Antibody Fv edits against a DUF2087 domain-containing protein

The target was a DUF2087 domain-containing protein from Priestia: MYIDKYQISEEEIKKVLNIYFKEERLIQIPKKEKKRVIILLYISRKFQKNTYYTEKEVNEILKDVFEDFVMIRRYLIDYKFLNRNKEGTKYRVVNI

The starting Fv, with heavy (HC) and light (LC) chains each numbered sequentially, was: VH: QVQLVQSGAEVKKPGASVKVSCKASGYTFTDNRMNWMRQAPGQGLEWMGWIYLSNGTTTYADKFQGRVTFTLDTSISTAYMELSRLRSDDTAVYYCARGGTSKSRAFAYWGQGTLVTVSS VL: DVVMTQSPLSLPVTLGQPASISCRSSQSLLGTKGKNYLHWYLQKPGQSPQLLIYLASNRASGVPDRFSGSGSGTDFTLKISRVEAEDVGVYYCMQGFYKPRTFGQGTKLEIK

In silico complex, binder last:
């Protein structure tokens, strides 16, 4: 849904990832939504497809990405890159 | 020259615990993690987890969660791996390893290995 | 867990001849800046693993130039242009992108 809202080229993805990542760590959250969607799409790849994660396991993956990993987790849910159950006990990457 | 020197071989009975040490020397700090792997006799390598050297934060592979503990004694540049409730299938050589200068997430430096034998 | 599949598992080679080892990942290892988080290790008989190739194609310090790595995404290859006696051992690929880190099953290289 949010990816479909924007026409994102492979060249644009490379440029945004070059600017916003250093050694696979996000240096800041982009202010513009299109750029934010790009970094969230990339971060979602850190999760294995067809796998359920606990919140703790999600946090452990995201701690390698950004100091405020809770904010990233919230964005991944809000932008529909991750799904979670109502109880917050199971997370899964959305297949794109 | 960077060296990781591990403690000597151990023989344990099922149900016991083992604590393997890994002392670091002669290196420039480039990767902030100490990794632990094991290798059962005649088998491949298995990652057990890591500990961050700066703050002692740990990550354990799911298979070992609840049985393994990584700790540090920074005063003597030593990391520890303790595995509890040992079973015969825990018989393996246990390795510590660290990354190099490139932050490639590769393990550039390995300890010599510690054989842990679990037998009844 | 991401599955790393090596081929062949047993590799007898005539001294001085080339050798090639394949490694396939169940999920892409391509990161930012075109980096593929795929690494190759050699475990010589009775020794610890040693790093040969990092990030798919970079030789580790002290590794002879007869070793080369290539590939991207899910398919990777280690090549030895002319096998020497000291190349005997078990070769492992490892992915550094996902948790847990996972290794291939190993390829045992022997001189026939």
């Amino acid at each position: 849904m949010y990816i479909d809202k924007y026409q994102i080229s492979e060249e644009e993805i490379k440029k945004v990832l070059n600017i916003y990542f250093k050694e696979e760590r996000l240096i800041q959250i982009p202010k513009k939504e299109k750029k934010r969607v790009i970094i969230l799409l990339y971060i979602s790849r850190k999760f294995q497809k067809n796998t359920y994660y606990t919140e703790k396991e999600v946090n452990e993956i995201l701690k390698d990405v950004f100091e405020d990993f809770v904010m990233i987790r919230r964005y991944l849910i809000d932008y529909k890159f991750l799904n979670r159950n109502k109880e917050g006990t199971k997370y899964r990457v959305v297949n794109i | 020259q960077v060296q990781l020197v591990q403690s000597g071989a151990e023989v344990k009975k099922p149900g016991a615990s083992v604590k393997v040490s890994c002392k670091a020397s002669g290196y420039t700090f480039t990767d902030n993690r100490m990794n632990w792997m094991r290798q059962a006799p005649g088998q491949g390598l298995e990652w057990m987890g890591w500990i961050y050297l700066s703050n002692g934060t740990t990550t354990y592979a799911d298979k070992f969660q609840g049985r393994v503990t990584f700790t540090l004694d920074t005063s003597i540049s030593t990391a520890y791996m303790e595995l509890s409730r040992l079973r015969s299938d825990d018989t393996a050589v246990y390795y510590c390893a660290r990354g190099g200068t490139s932050k490639s997430r590769a393990f550039a430096y390995w300890g010599q290995g510690t054989l842990v034998t679990v037998s009844s | 867990d991401v599955v790393m599949t090596q081929s062949p598992l047993s590799l007898p080679v005539t001294l001085g001849q080339p050798a090639s080892i394949s490694c396939r990942s169940s999920q892409s290892l391509l990161g930012t800046k075109g980096k593929n988080y795929l690494h190759w290790y050699l475990q010589k008989p009775g020794q610890s693993p040693q790093l040969l190739i990092y990030l798919a194609s970079n030789r580790a310090s002290g590794v002879p130039d007869r070793f080369s790595g290539s590939g991207s995404g899910t398919d990777f290859t280690l090549k030895i242009s002319r096998v020497e006696a000291e190349d005997v051992g078990v070769y492992y690929c490892m992915q550094g992108f996902y948790k847990p880190r996972t290794f291939g099953q190993g390829t045992k290289l022997e001189i026939k």

All structures and effects on binding described here were predicted by computation, and none was measured.

The first design carried LC G34D, in CDR-L1, and predicted affinity rose. The glycine had made no lasting contact, whereas the aspartate formed a salt bridge with target K14. Next door, LC K33 gained a backbone hydrogen bond to target N18. Supplying a partner for the target lysine probably explained the gain, and this design became the incumbent, the basis for further edits.

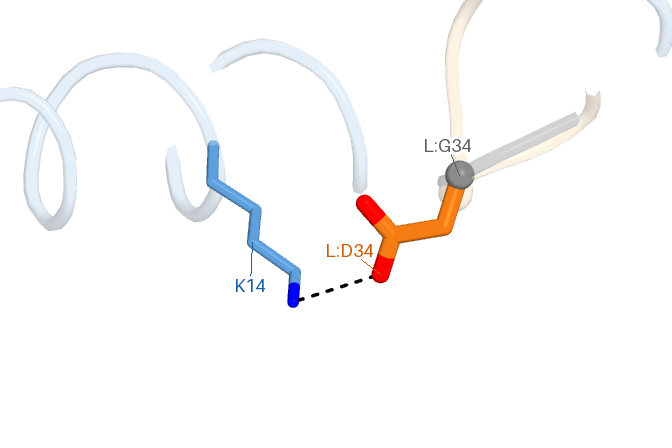
LC G34D beside target K14, with the old side chain gray, the new one orange and target residues blue. In every panel, a dashed line is a polar contact in that particular model; the discussion ignores those that don't recur across predictions.

HC S102K, in CDR-H3, was predicted to be neutral. Neither serine nor the longer, charged lysine engaged the target steadily, and the edit was not kept.

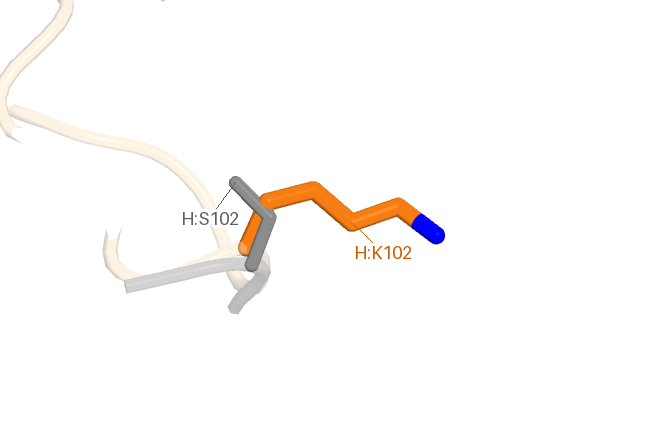
HC S102K, with no target residue near enough to draw.

With HC A108I, in the same loop, the ranking was essentially unchanged. The bulkier side chain found no lasting partner on the target, just as alanine had not, and the incumbent stayed.

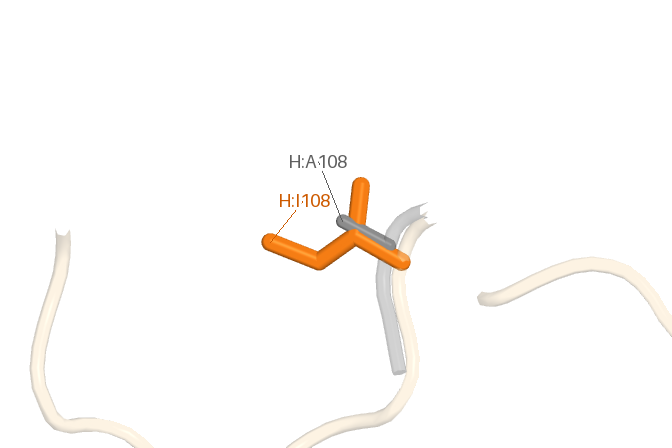
HC A108I, with no target residue in drawing range.

The next design combined HC W50Y, HC K103Y, HC R105Y and LC F97S, and ranked far lower. In the incumbent, LC F97 had rested against target Y42, R45 and K46, HC K103 against target E23, and HC R105 against target E24, while HC W50 had grazed target D64. The variant could not be placed reliably, so its contacts were unknown. Losing the aromatic surface of LC F97 was one plausible cause, but no edit was isolated and all were discarded.

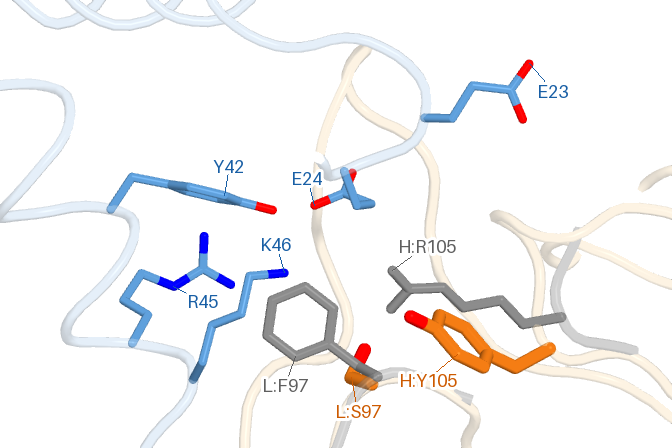
LC F97S and HC R105Y laid onto the earlier design's pose, with target E23, E24, Y42, R45 and K46.

Together, HC S102K, HC F107G, HC A108I and LC L30Y were predicted to strengthen binding. LC Y30 kept the leucine's backbone hydrogen bond to target R45. In CDR-H3, HC K102 only brushed target E23, and the other two positions still lacked steady contact. Framework residue HC D62 newly packed against target E57. Since HC S102K and HC A108I had each been neutral alone, the benefit may have come from the other edits or from the combination, but the contacts did not settle it. All four were carried forward.

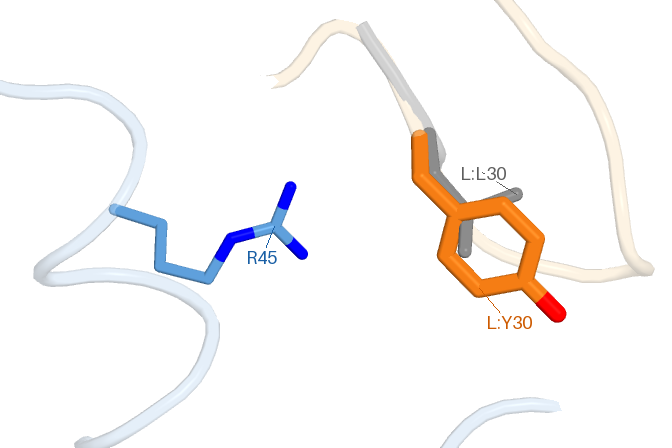
LC L30Y beside target R45.

Predicted affinity fell with HC T58A and LC T32S. In CDR-H2, the alanine lost a marginal contact with target E60. In CDR-L1, the serine kept the threonine's hydrogen bonds to target E24 and Y42 and still lay against that tyrosine, but no longer packed against target F21 or E24. LC F97 also lost its packing with target R45. Neither edit was retained.

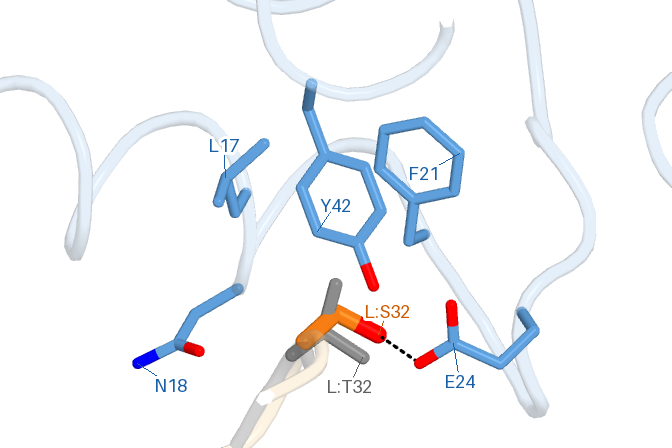
LC T32S among target L17, N18, F21, E24 and Y42.

HC M34L in CDR-H1, paired with HC T101E in CDR-H3, was predicted to be tolerated, without benefit. Neither position held a steady target contact before or after, and the incumbent stood.

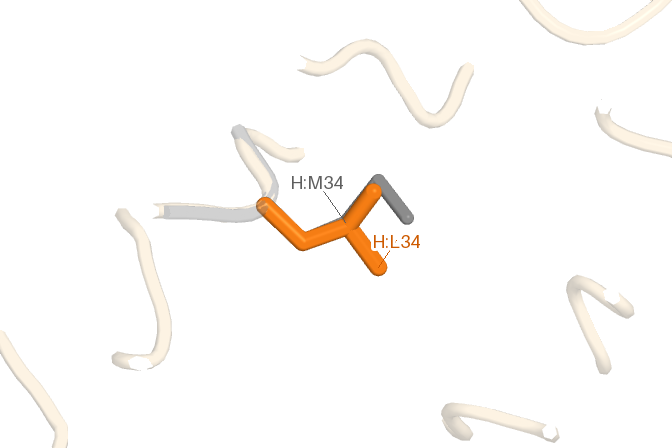
HC M34L, with no target residue close enough to show.

LC T32S alone was predicted to be deleterious and was set aside. The hydrogen bonds to target E24 and Y42 again survived, but packing against target F21, E24 and Y42 disappeared. Serine keeps threonine's hydroxyl and lacks its methyl group, so this partly aromatic patch appeared to reward nonpolar contact as well as hydrogen bonding. This edit could also account for the earlier decline alongside HC T58A.

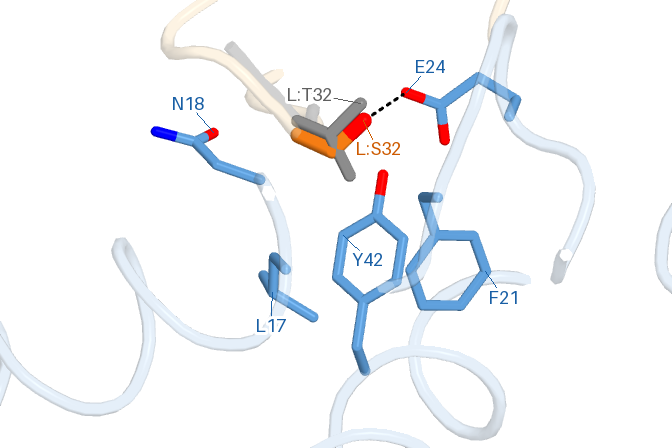
LC T32S as a single edit, with target L17, N18, F21, E24 and Y42.

A design with HC Y52F and HC T57S, both in CDR-H2, ranked about level with the incumbent and did not replace it. Removing the tyrosine hydroxyl abolished a hydrogen bond to target D64, while HC position 57 had no steady contact either way. That bond apparently contributed little, as can happen when water is an equally good partner.

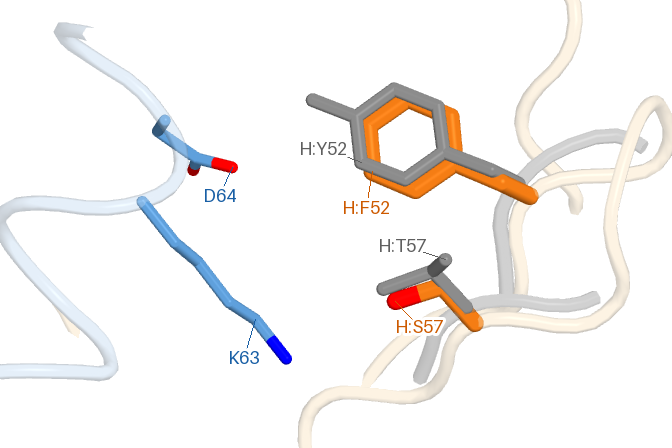
HC Y52F and HC T57S near target K63 and D64.

HC R33Y with LC K99D was predicted to be severely damaging. LC K99, in CDR-L3, had formed a salt bridge with target D64, a hydrogen bond to the backbone of target E60, and another from its own backbone to target Q48. The aspartate merely skimmed target Q48, E60 and I61. HC position 33 remained marginal, HC Y52 lost its bond to target D64, and a new salt bridge from HC R105 to that residue did not compensate. Reversing a charge beside acidic target residues was the likeliest cause, although the edits were not separated. Both were dropped.

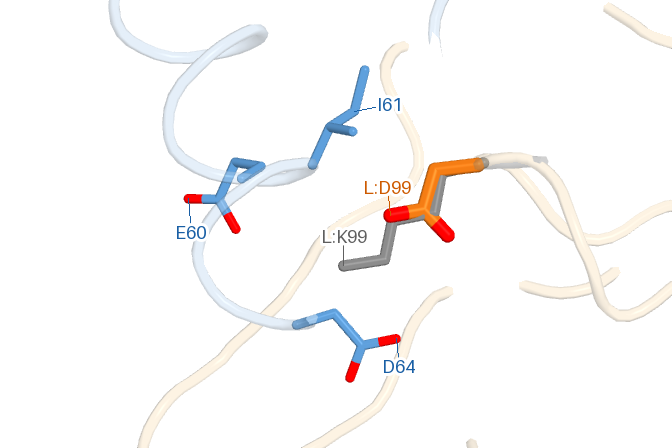
LC K99D with target E60, I61 and D64.

On its own, HC M34L left predicted affinity about the same. Leucine, like methionine, made no persistent contact with the target, and it was not adopted.

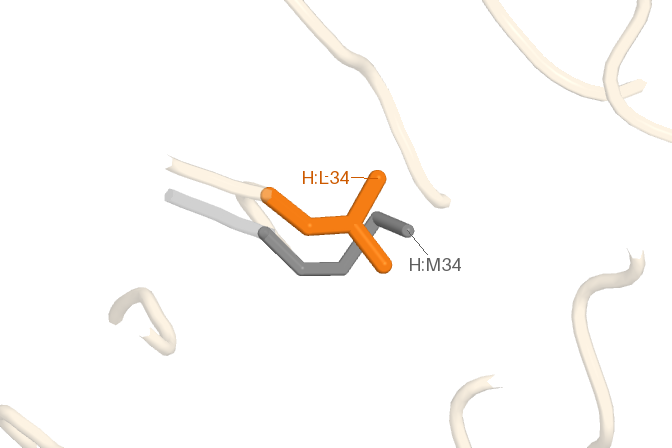
HC M34L as a single edit, with no target residue near enough to draw.

Combining HC T101E with LC P100N was predicted to be beneficial, and both entered the incumbent. HC position 101 still had no steady contact, the CDR-L3 asparagine gave up the proline's faint contact with target Q48, and HC D62 ceased packing against target E57. These contacts offered no clear explanation. The earlier neutral design containing HC T101E pointed toward LC P100N, perhaps through release of proline's backbone constraint, but that edit was never tested alone.

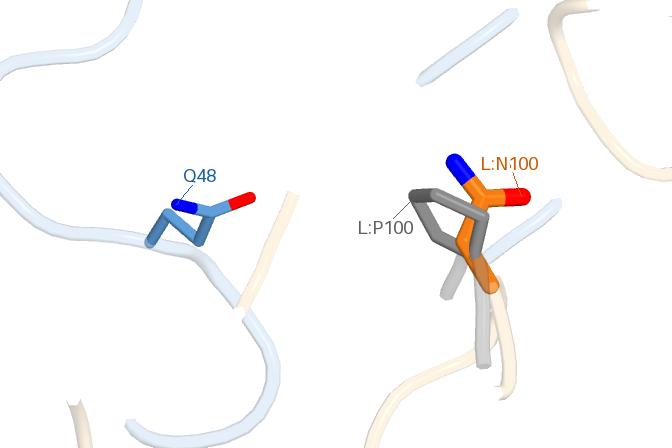
LC P100N beside target Q48.

With HC W50A, LC Y30F, LC F97E and LC Y98F, predicted affinity fell steeply, and the incumbent was kept. Beforehand, LC F97 had lain against target Y42, R45 and K46, and LC Y98 against target K46. The backbone of LC Y30 had bonded to target R45, and HC W50 had lightly touched target D64. No dependable binding arrangement emerged for the variant. Both designs that failed in this way had replaced HC W50 and LC F97, suggesting, without proving, that at least one of these aromatic residues mattered.

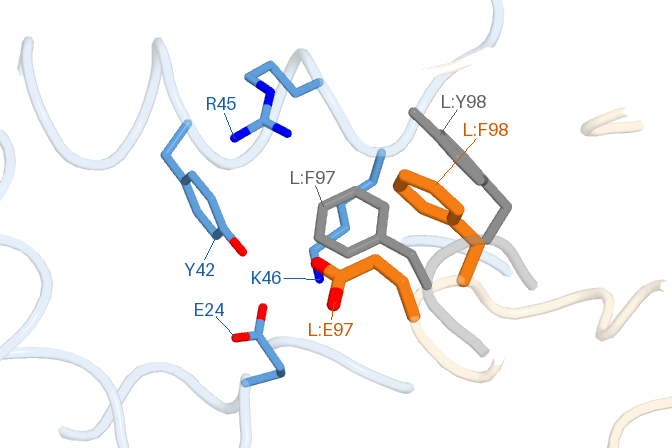
LC Y98F and LC F97E laid onto the earlier design's pose, with target E24, Y42, R45 and K46.

The design carrying HC K103I and LC Y37R ranked higher and became the incumbent. LC Y37, in CDR-L1, had hydrogen-bonded to target E24 and packed against it. Arginine preserved the packing and formed salt bridges with target E23 and E24, while HC position 103 only grazed target E23 as either residue. Elsewhere, HC W50 gained a hydrogen bond to target D64 and the HC T58 backbone one to target K63, HC R33 came close to the like-charged target R25, and LC V2 and LC Q27 lost contacts with target Q48 and K49, respectively. Matching the adjacent glutamates with a cation was a plausible source of the gain, though neither edit was tried separately.

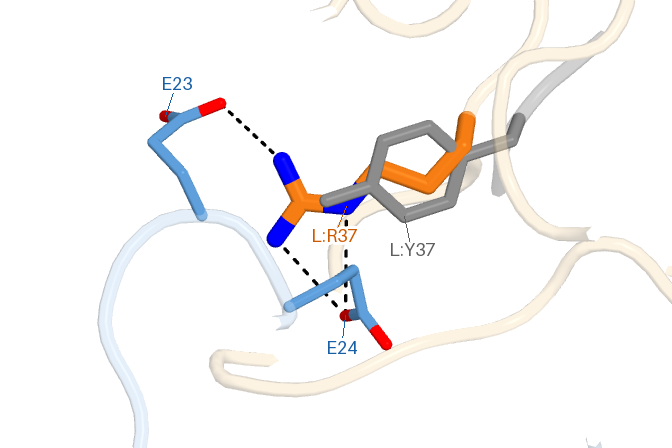
LC Y37R with target E23 and E24.

LC S28Y, in CDR-L1, was predicted to weaken binding greatly and was rejected. Serine had just reached target R45, whereas tyrosine made no steady contact. LC Y30 exchanged its backbone hydrogen bond to target R45 for packing, HC Y60 lost its backbone bond to target E60, and LC F97 lost its packing with target E24. Changes across both chains suggested that the large ring had shifted how the Fv sat on the target.

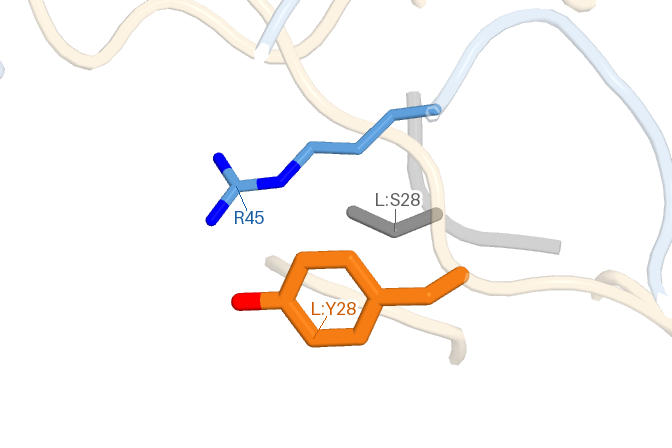
LC S28Y beside target R45.

HC R33F, in CDR-H1, was predicted to be advantageous and was kept. Arginine had placed a positive charge near target R25, whereas phenylalanine packed against that residue, probably replacing repulsion with favorable contact. HC W50 gained packing with target K63, HC N55 a hydrogen bond to target E67, and HC T59 one to the backbone of target E60. HC R105 lost its packing with target E24 but also left the vicinity of the like-charged target K46. The similar edit HC R33Y had been tried only alongside LC K99D and on an earlier incumbent, so the two results did not conflict.

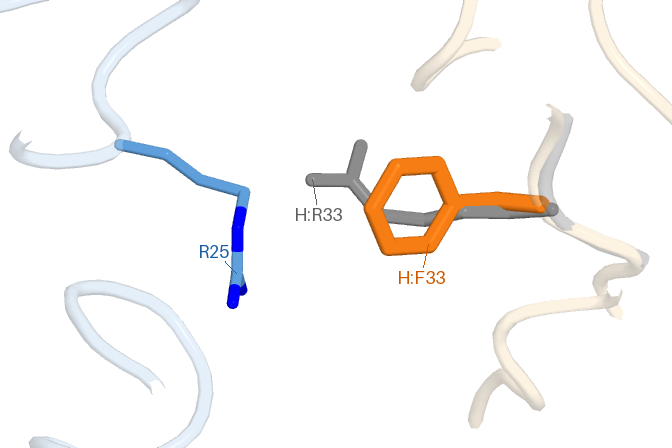
HC R33F beside target R25.

This last design was the best overall, ranking far higher than the start, with a confidently modelled interface: VH: QVQLVQSGAEVKKPGASVKVSCKASGYTFTDNFMNWMRQAPGQGLEWMGWIYLSNGTTTYADKFQGRVTFTLDTSISTAYMELSRLRSDDTAVYYCARGGEKISRAGIYWGQGTLVTVSS VL: DVVMTQSPLSLPVTLGQPASISCRSSQSLYGTKDKNRLHWYLQKPGQSPQLLIYLASNRASGVPDRFSGSGSGTDFTLKISRVEAEDVGVYYCMQGFYKNRTFGQGTKLEIK

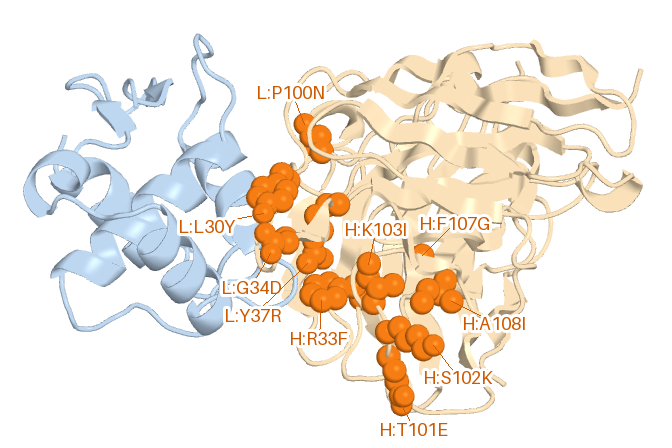
The final complex, with the target pale blue, the binder pale orange and side chains that differ from the start as orange spheres.

Overall, the predictions favored charges matched to each patch of the target: an acid at LC 34 for target K14, arginine at LC 37 for target E23 and E24, and lysine at LC 99 beside target E60, I61 and D64. In the final model that lysine contributed packing, while HC R105 and LC R101 formed the salt bridges to target D64. Basic target residues could also be met with aromatic rings, as with HC F33 against target R25, HC W50 against target K63, and LC F97 against target R45 and K46 and the neighboring Y42. At LC 32, threonine was preferred for combining hydrogen bonds with packing near target F21 and Y42.

The predictions argued against serine at LC 32 and a bulky ring at LC 28 and, less directly, against an acid at LC 99 or replacing HC W50 and LC F97 together. Edits at positions with no steady target contact were often neutral, although LC G34D showed that such a position could be recruited when an opposite charge lay within reach.